The binder covered a mostly helical and loop-lined patch on a nucleotidyltransferase domain-containing protein from Bacteroidota. There, an acid-rich helix near the N-terminus lay beside a loop carrying leucine, proline and tyrosine.

Target sequence: MKETDLDAIAVVLKDETAVRQALIFGSRAKGNYRPGSDVDIVLKGENITSQITAHISFLLNDEGLLPYKFDVLNYYTIDNKDLIDHINRVGKIIYSV

The starting design was a helical minibinder of 71 residues: NFDRIELARAMIALYKMYRNGIGISELSRRDRRLVKRLRRDPEAMRRYREFAREVERRRREMERRRRRRNQ

Predicted starting complex, target first:
């Protein structure tokens, strides 16, 4: 992922003040993905609603500025312990306020 | 003199103006100010042209992949 890609993601996230941190993690943690596959972003913060995650997902995916298909997750609604443990172990912080 | 995120925001706003056929008056006050700064800065405009070319190239690649899935 290029630096300009990370900058574009940051632009989207900065408009949602509820989002205080975002991490990317390997999409393989959710199962097998094909080459050129999705980027998984998990959001941390305060009062992250489903409307916020849907809006971020739309902006990242719909405009076609980035060459990835994004899955956007709210950390606090993940109910799979193995996924939570994976994120905590290998997640890379790409945005923090 | 742009910081890195301000430049990215300005470039994205300008690109979406032209792609979506909207005028500068439809932008927020912040984005309008940043786009005006971008247009007046020759180095930033050079960076924008590189950015826009790369975005268009990536969009064509994504369109090719989508067509193959639908065929």
């Amino acid at each position: 992922m290029k630096e300009t890609d990370l900058d574009a993601i940051a632009v989207v996230l900065k408009d949602e003040t509820a989002v205080r941190q975002a991490l990317i993690f390997g999409s393989r943690a959710k199962g097998n993905y094909r080459p050129g596959s999705d980027v998984d972003i998990v959001l941390k913060g305060e009062n992250i609603t489903s409307q916020i995650t849907a809006h971020i997902s739309f902006l990242l995916n719909d405009e076609g500025l980035l060459p990835y298909k994004f899955d956007v997750l709210n950390y606090y609604t993940i109910d799979n312990k193995d996924l939570i443990d994976h994120i905590n172990r290998v997640g890379k912080i790409i945005y923090s306020v | 003199n742009f910081d890195r995120i301000e430049l990215a925001r300005a470039m994205i706003a300008l690109y979406k103006m032209y792609r979506n056929g909207i005028g500068i008056s439809e932008l927020s006050r912040r984005d309008r100010r940043l786009v005006k700064r971008l247009r007046r800065d020759p180095e930033a405009m050079r960076r924008y042209r590189e950015f826009a070319r790369e975005v268009e190239r990536r969009r064509r690649e994504m369109e090719r992949r989508r067509r193959r899935r639908n065929q």

Binder helix 1 ran along the target's helix from E3 to D15 and reached its E63 and L65. Helix 2 contacted target D15, and helix 3 met target K2, D5, L65 and P67. All structures and changes in binding came from computation, and none from measurement. Each variant was built on the incumbent, the best design up to that point.

The first variant combined K16->M and R59->K. Binder K16, in helix 1, had grazed target E63 and L65, and binder R59, in helix 3, had grazed target E63 and G64. The pair was notable for impairing predicted binding. No reliable bound arrangement emerged, and neither edit could be singled out, so the starting design stayed.

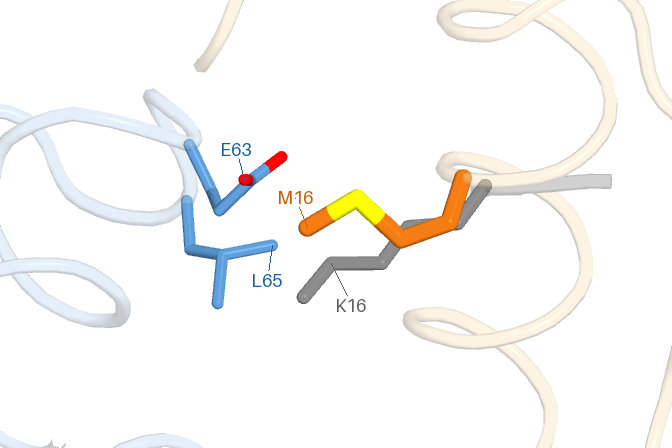
K16->M near target E63 and L65, with the old side chain in gray, the new one in orange and target residues in blue. Here and below, any dashes link polar atoms that lie close in one sampled model; the discussion ignores those that don't recur across predictions.

R58->L replaced a helix 3 arginine that formed a salt bridge with target D5 and rested against target P67, close to the like charge of target K2. The edit likely made a looser binder than the incumbent, by prediction. The variant could not be placed on the target with confidence. Losing the bridge probably cost more than relieving the repulsion gained.

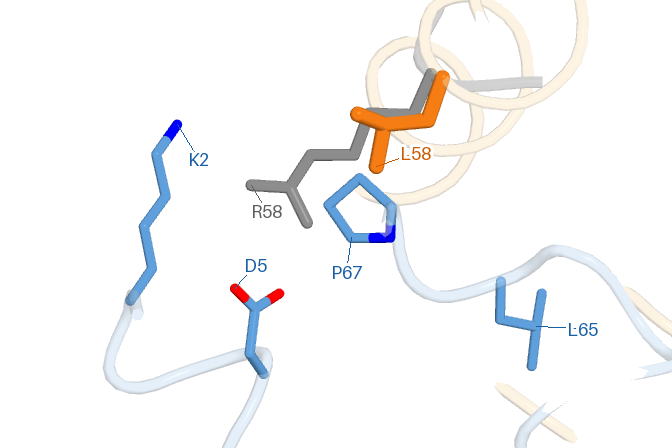
R58->L, overlaid on the earlier design's pose, with target K2, D5, L65 and P67.

E54->Y removed the helix 3 glutamate that paired with target K2. Following the edit, the target was expected to be bound worse than by the incumbent. The new contacts were uncertain, but a neutral tyrosine presumably could not replace an acid beside that lysine.

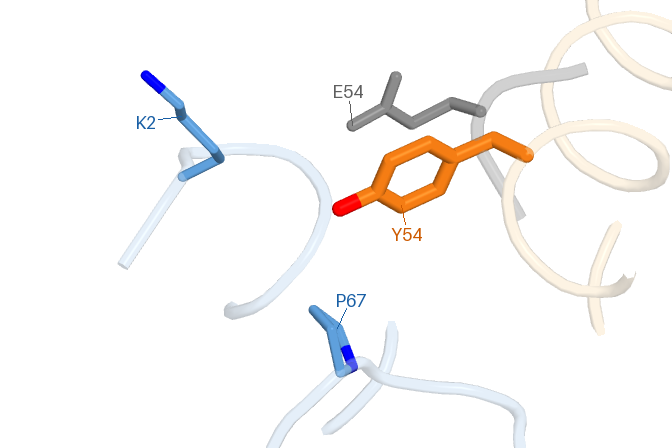
E54->Y with target K2 and P67.

F51->W and R66->H changed two helix 3 residues that had no consistent contact with the target. With both, the modelled binder held the target more avidly, and it became the incumbent. W51 lay against target T4 and L65, while H66 only brushed target K69. The larger ring plausibly reached surface that phenylalanine had missed, although neither edit was tested alone.

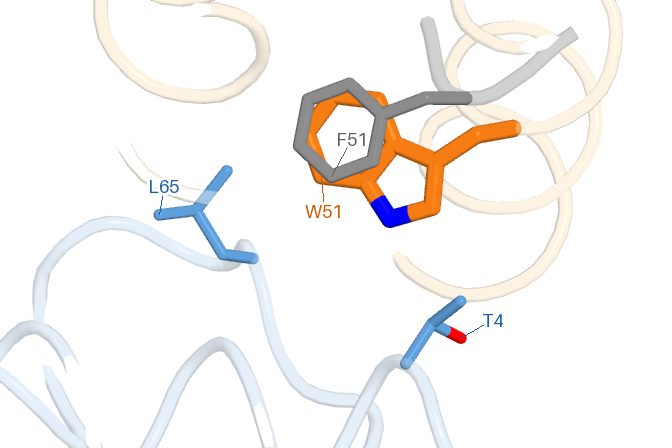
F51->W with target T4 and L65.

V55->T put a hydroxyl in place of a methyl on a helix 3 residue that sat against target L65. Computed binding strength seemed higher than for the incumbent, and the edit was kept. T55 made only faint contact with that leucine, so the contacts did not explain the gain.

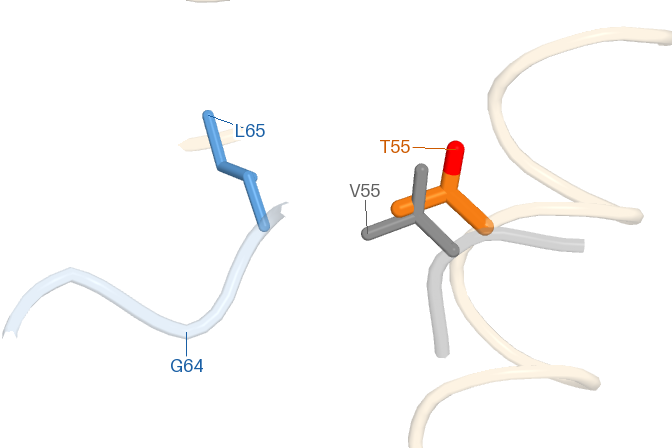
V55->T with target G64 and L65.

R9->Q neutralized a helix 1 arginine that leaned on target V11 and formed a salt bridge with target D15. The result was parity in predicted affinity, and the incumbent stayed. Q9 still met V11 and hydrogen-bonded to target K14. Binder I5 gained contact with target D7 and K14, while binder R30 came near that lysine's like charge. The new interactions may have offset the lost bridge.

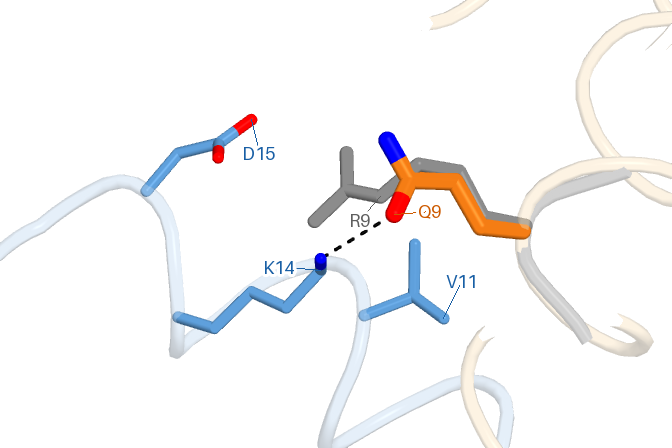
R9->Q with target V11, K14 and D15.

R9->I put a branched hydrocarbon in place of the same arginine, the partner of target V11 and D15. It merited attention because it greatly impaired predicted binding. No dependable complex was obtained. Since glutamine had been tolerated, the position probably needed a flexible, polar side chain able to reach target K14 or D15, more than it needed a charge.

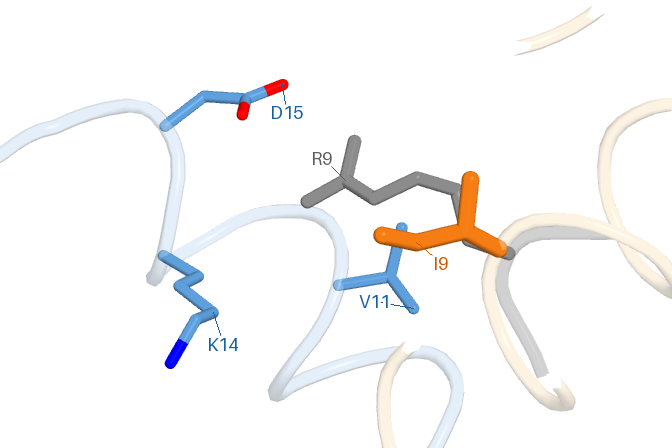
R9->I, overlaid on the earlier design's pose, with target V11, K14 and D15.

R4->W and R58->Q came together. Binder R4, in helix 1, had lain against target D7 in a salt bridge. Binder R58, still near target K2, had engaged target D5 and P67 and by now also hydrogen-bonded to target Y68. The pair was predicted to make a far looser binder than the incumbent. Its placement was unresolved. Removing positive charges opposite an acidic helix was a plausible cause, with each edit's share unknown.

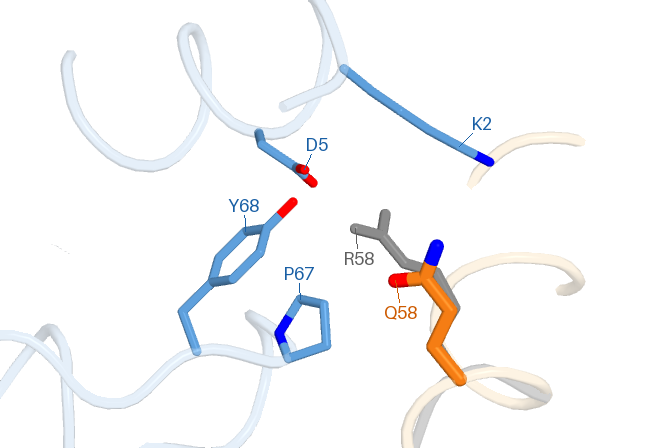
R58->Q, overlaid on the earlier design's pose, with target K2, D5, P67 and Y68.

R9->W and R58->M replaced the arginine that touched target V11 and D15 and the one that held target D5, P67 and Y68. Following these edits, the target was expected to be bound far worse than by the incumbent. No trustworthy contacts could be read. Neither new side chain could form a salt bridge, which fitted the earlier hydrophobic replacements at both positions.

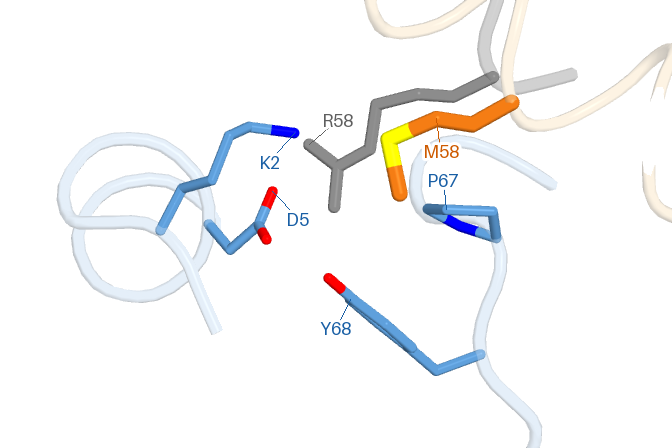
R58->M with target K2, D5, P67 and Y68.

I12->L shifted the branch point of a helix 1 side chain nestled among target A8, V11 and L65. With it, the modelled binder held the target less avidly, so isoleucine stayed. L12 touched the same residues, while binder R59 gained contact with target G64, and binder M62 with target Y68 and K69. These contacts did not account for the loss, though isoleucine's shape may have fitted better.

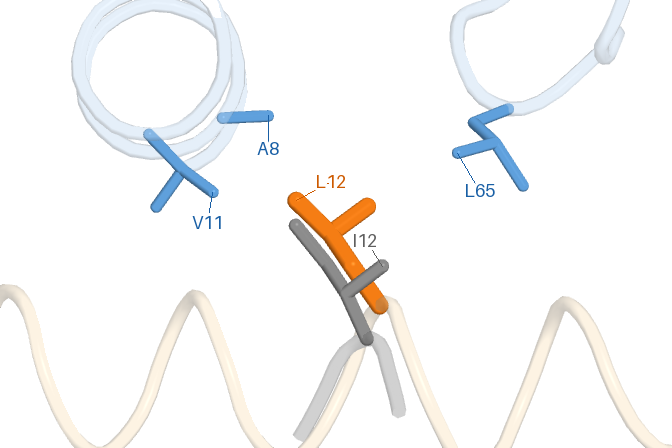
I12->L with target A8, V11 and L65.

R58->E reversed the charge of the arginine that lay near target K2 and engaged target D5, P67 and Y68. Computed binding strength seemed far lower than for the incumbent. The variant found no convincing position on the target. Glutamate might have suited K2 but probably repelled D5, and like leucine, glutamine and methionine, it could not reproduce arginine's salt bridge.

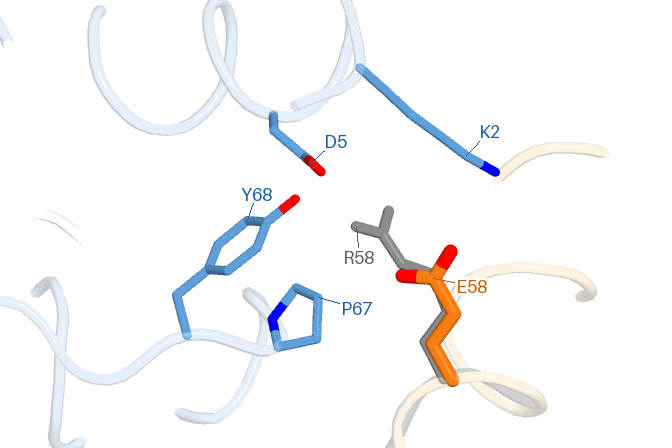
R58->E, overlaid on the earlier design's pose, with target K2, D5, P67 and Y68.

M62->F placed an aromatic ring where a helix 3 methionine had rested on target P67. The variant brought a gain in predicted affinity and became the incumbent. F62 kept that contact and added target Y68 and K69. A flat, rigid ring likely covered the proline and its neighbours more fully than a flexible chain had.

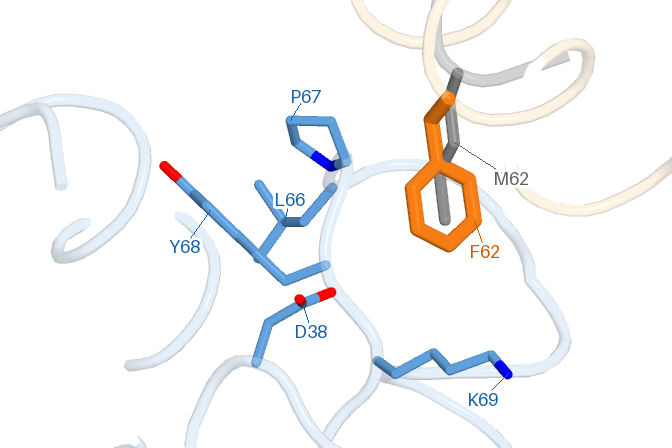
M62->F with target D38, L66, P67, Y68 and K69.

R59->N shortened and neutralized a helix 3 residue that only skimmed target G64. The edit deserved a look because it sharply impaired predicted binding. The bound arrangement was uncertain, and so slight a contact did not explain the loss. Asparagine's poor helix propensity may have contributed, but that would not account for the earlier lysine variant, which also carried K16->M.

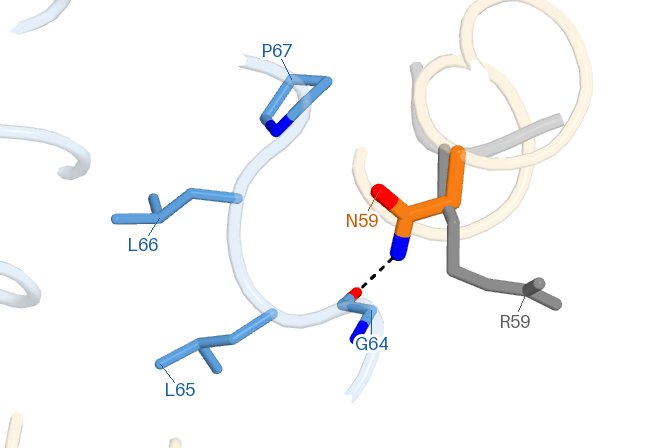
R59->N with target G64, L65, L66 and P67.

R29->P altered a helix 2 residue with no lasting target contact. By prediction, it likely left the binder neither tighter nor looser than the incumbent, and it was not kept. P29 also made no stable contact, and binder F62 lost touch with target K69. Proline often disrupts helices, but this site away from the interface apparently accommodated it.

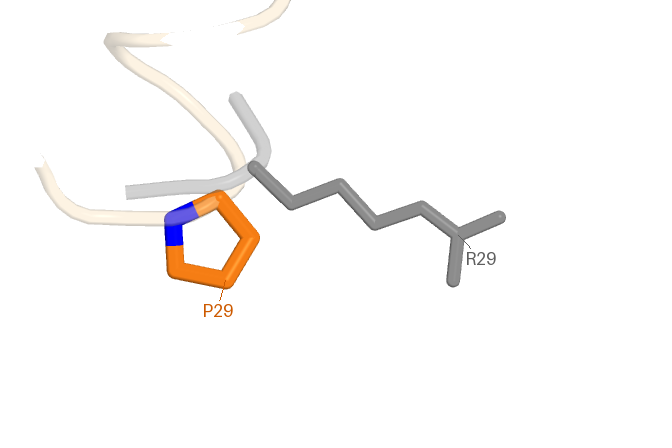
R29->P, with no target residue near enough to be drawn.

Y15->F removed the hydroxyl from a helix 1 ring that pressed against target L65. Following the edit, the target was expected to be bound about as well as by the incumbent, which stayed. F15 met the same leucine, suggesting that the ring mattered more than the hydroxyl.

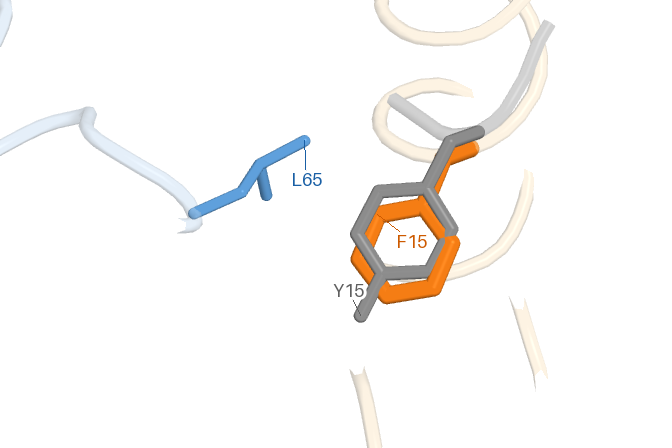
Y15->F with target L65.

I5->L reshaped a helix 1 residue in glancing contact with target D7, A10, V11 and K14. With it, the modelled binder held the target much as before, and the edit was not carried forward. L5 settled against target A10 and K14, but that closer contact apparently added little.

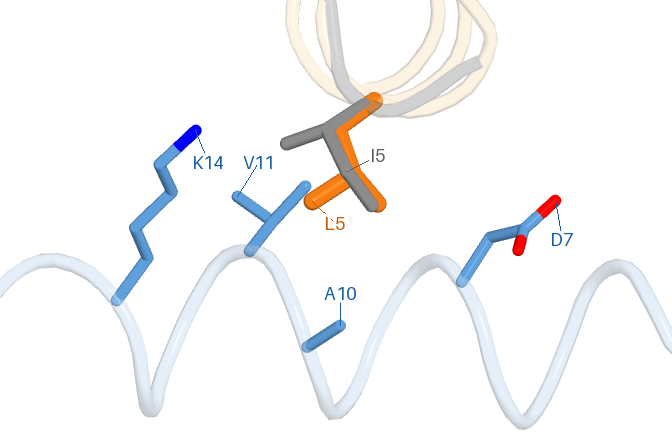
I5->L with target D7, A10, V11 and K14.

A8->M lengthened a small residue in binder helix 1 that had touched target D7. Computed binding strength seemed higher than for the incumbent, and the edit was kept. M8 spread across target T4, D7, A8 and V11, and binder I5 gained contact with target D7. Methionine probably filled space along the target's helix that alanine had left empty.

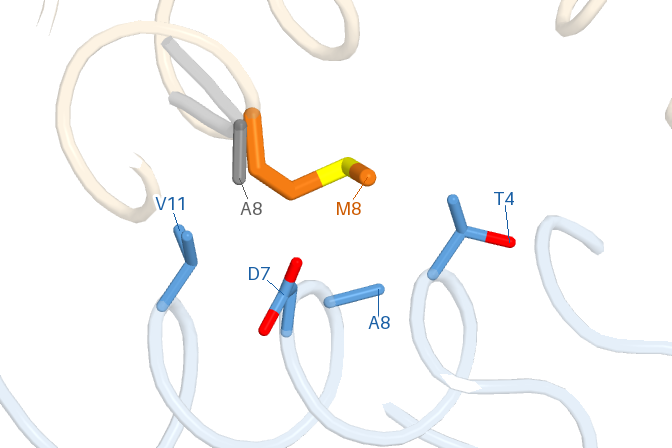
Binder A8->M with target T4, D7, A8 and V11.

That variant was the best design overall, carrying A8->M, F51->W, V55->T, M62->F and R66->H. It was predicted to bind far better than the starting design, and its interface was modelled with confidence.

Final sequence: NFDRIELMRAMIALYKMYRNGIGISELSRRDRRLVKRLRRDPEAMRRYREWARETERRRREFERRHRRRNQ

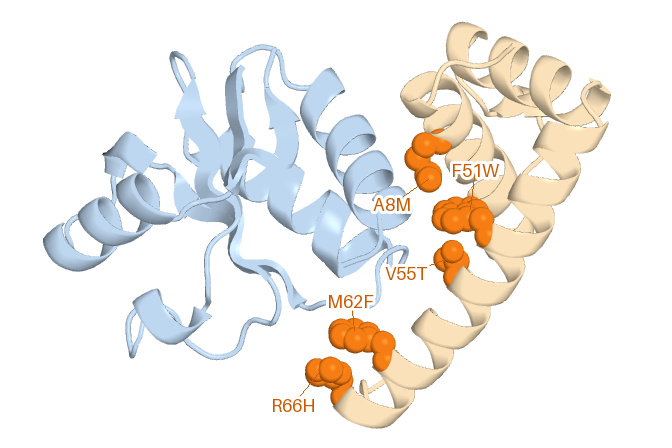
The whole final complex, with the target in pale blue, the binder in pale orange and the side chains that differ from the start as orange spheres.

The predictions favored broad nonpolar coverage of the target's helix and neighbouring loop. On the binder, that meant methionine at 8 along target T4 to V11, isoleucine at 12 among target A8, V11 and L65, and phenylalanine at 62 over target P67 and Y68. Either tyrosine or phenylalanine served at binder position 15, against target L65. Tryptophan at 51 reached target T4 and L65, though its benefit was never separated from R66->H, and threonine was preferred to valine at 55 for unclear reasons.

Around that core, the predictions favored complementary charges, most clearly binder R58 at target D5 and binder E54 at target K2. Binder R4 paired with target D7, but was changed only alongside another edit. Binder position 9 accepted a long polar side chain, either arginine or glutamine. The choices they disfavored were replacing R58, putting tyrosine at 54 or a hydrophobic residue at 9, and two that looked harmless from the contacts alone: leucine at 12 and asparagine in place of R59.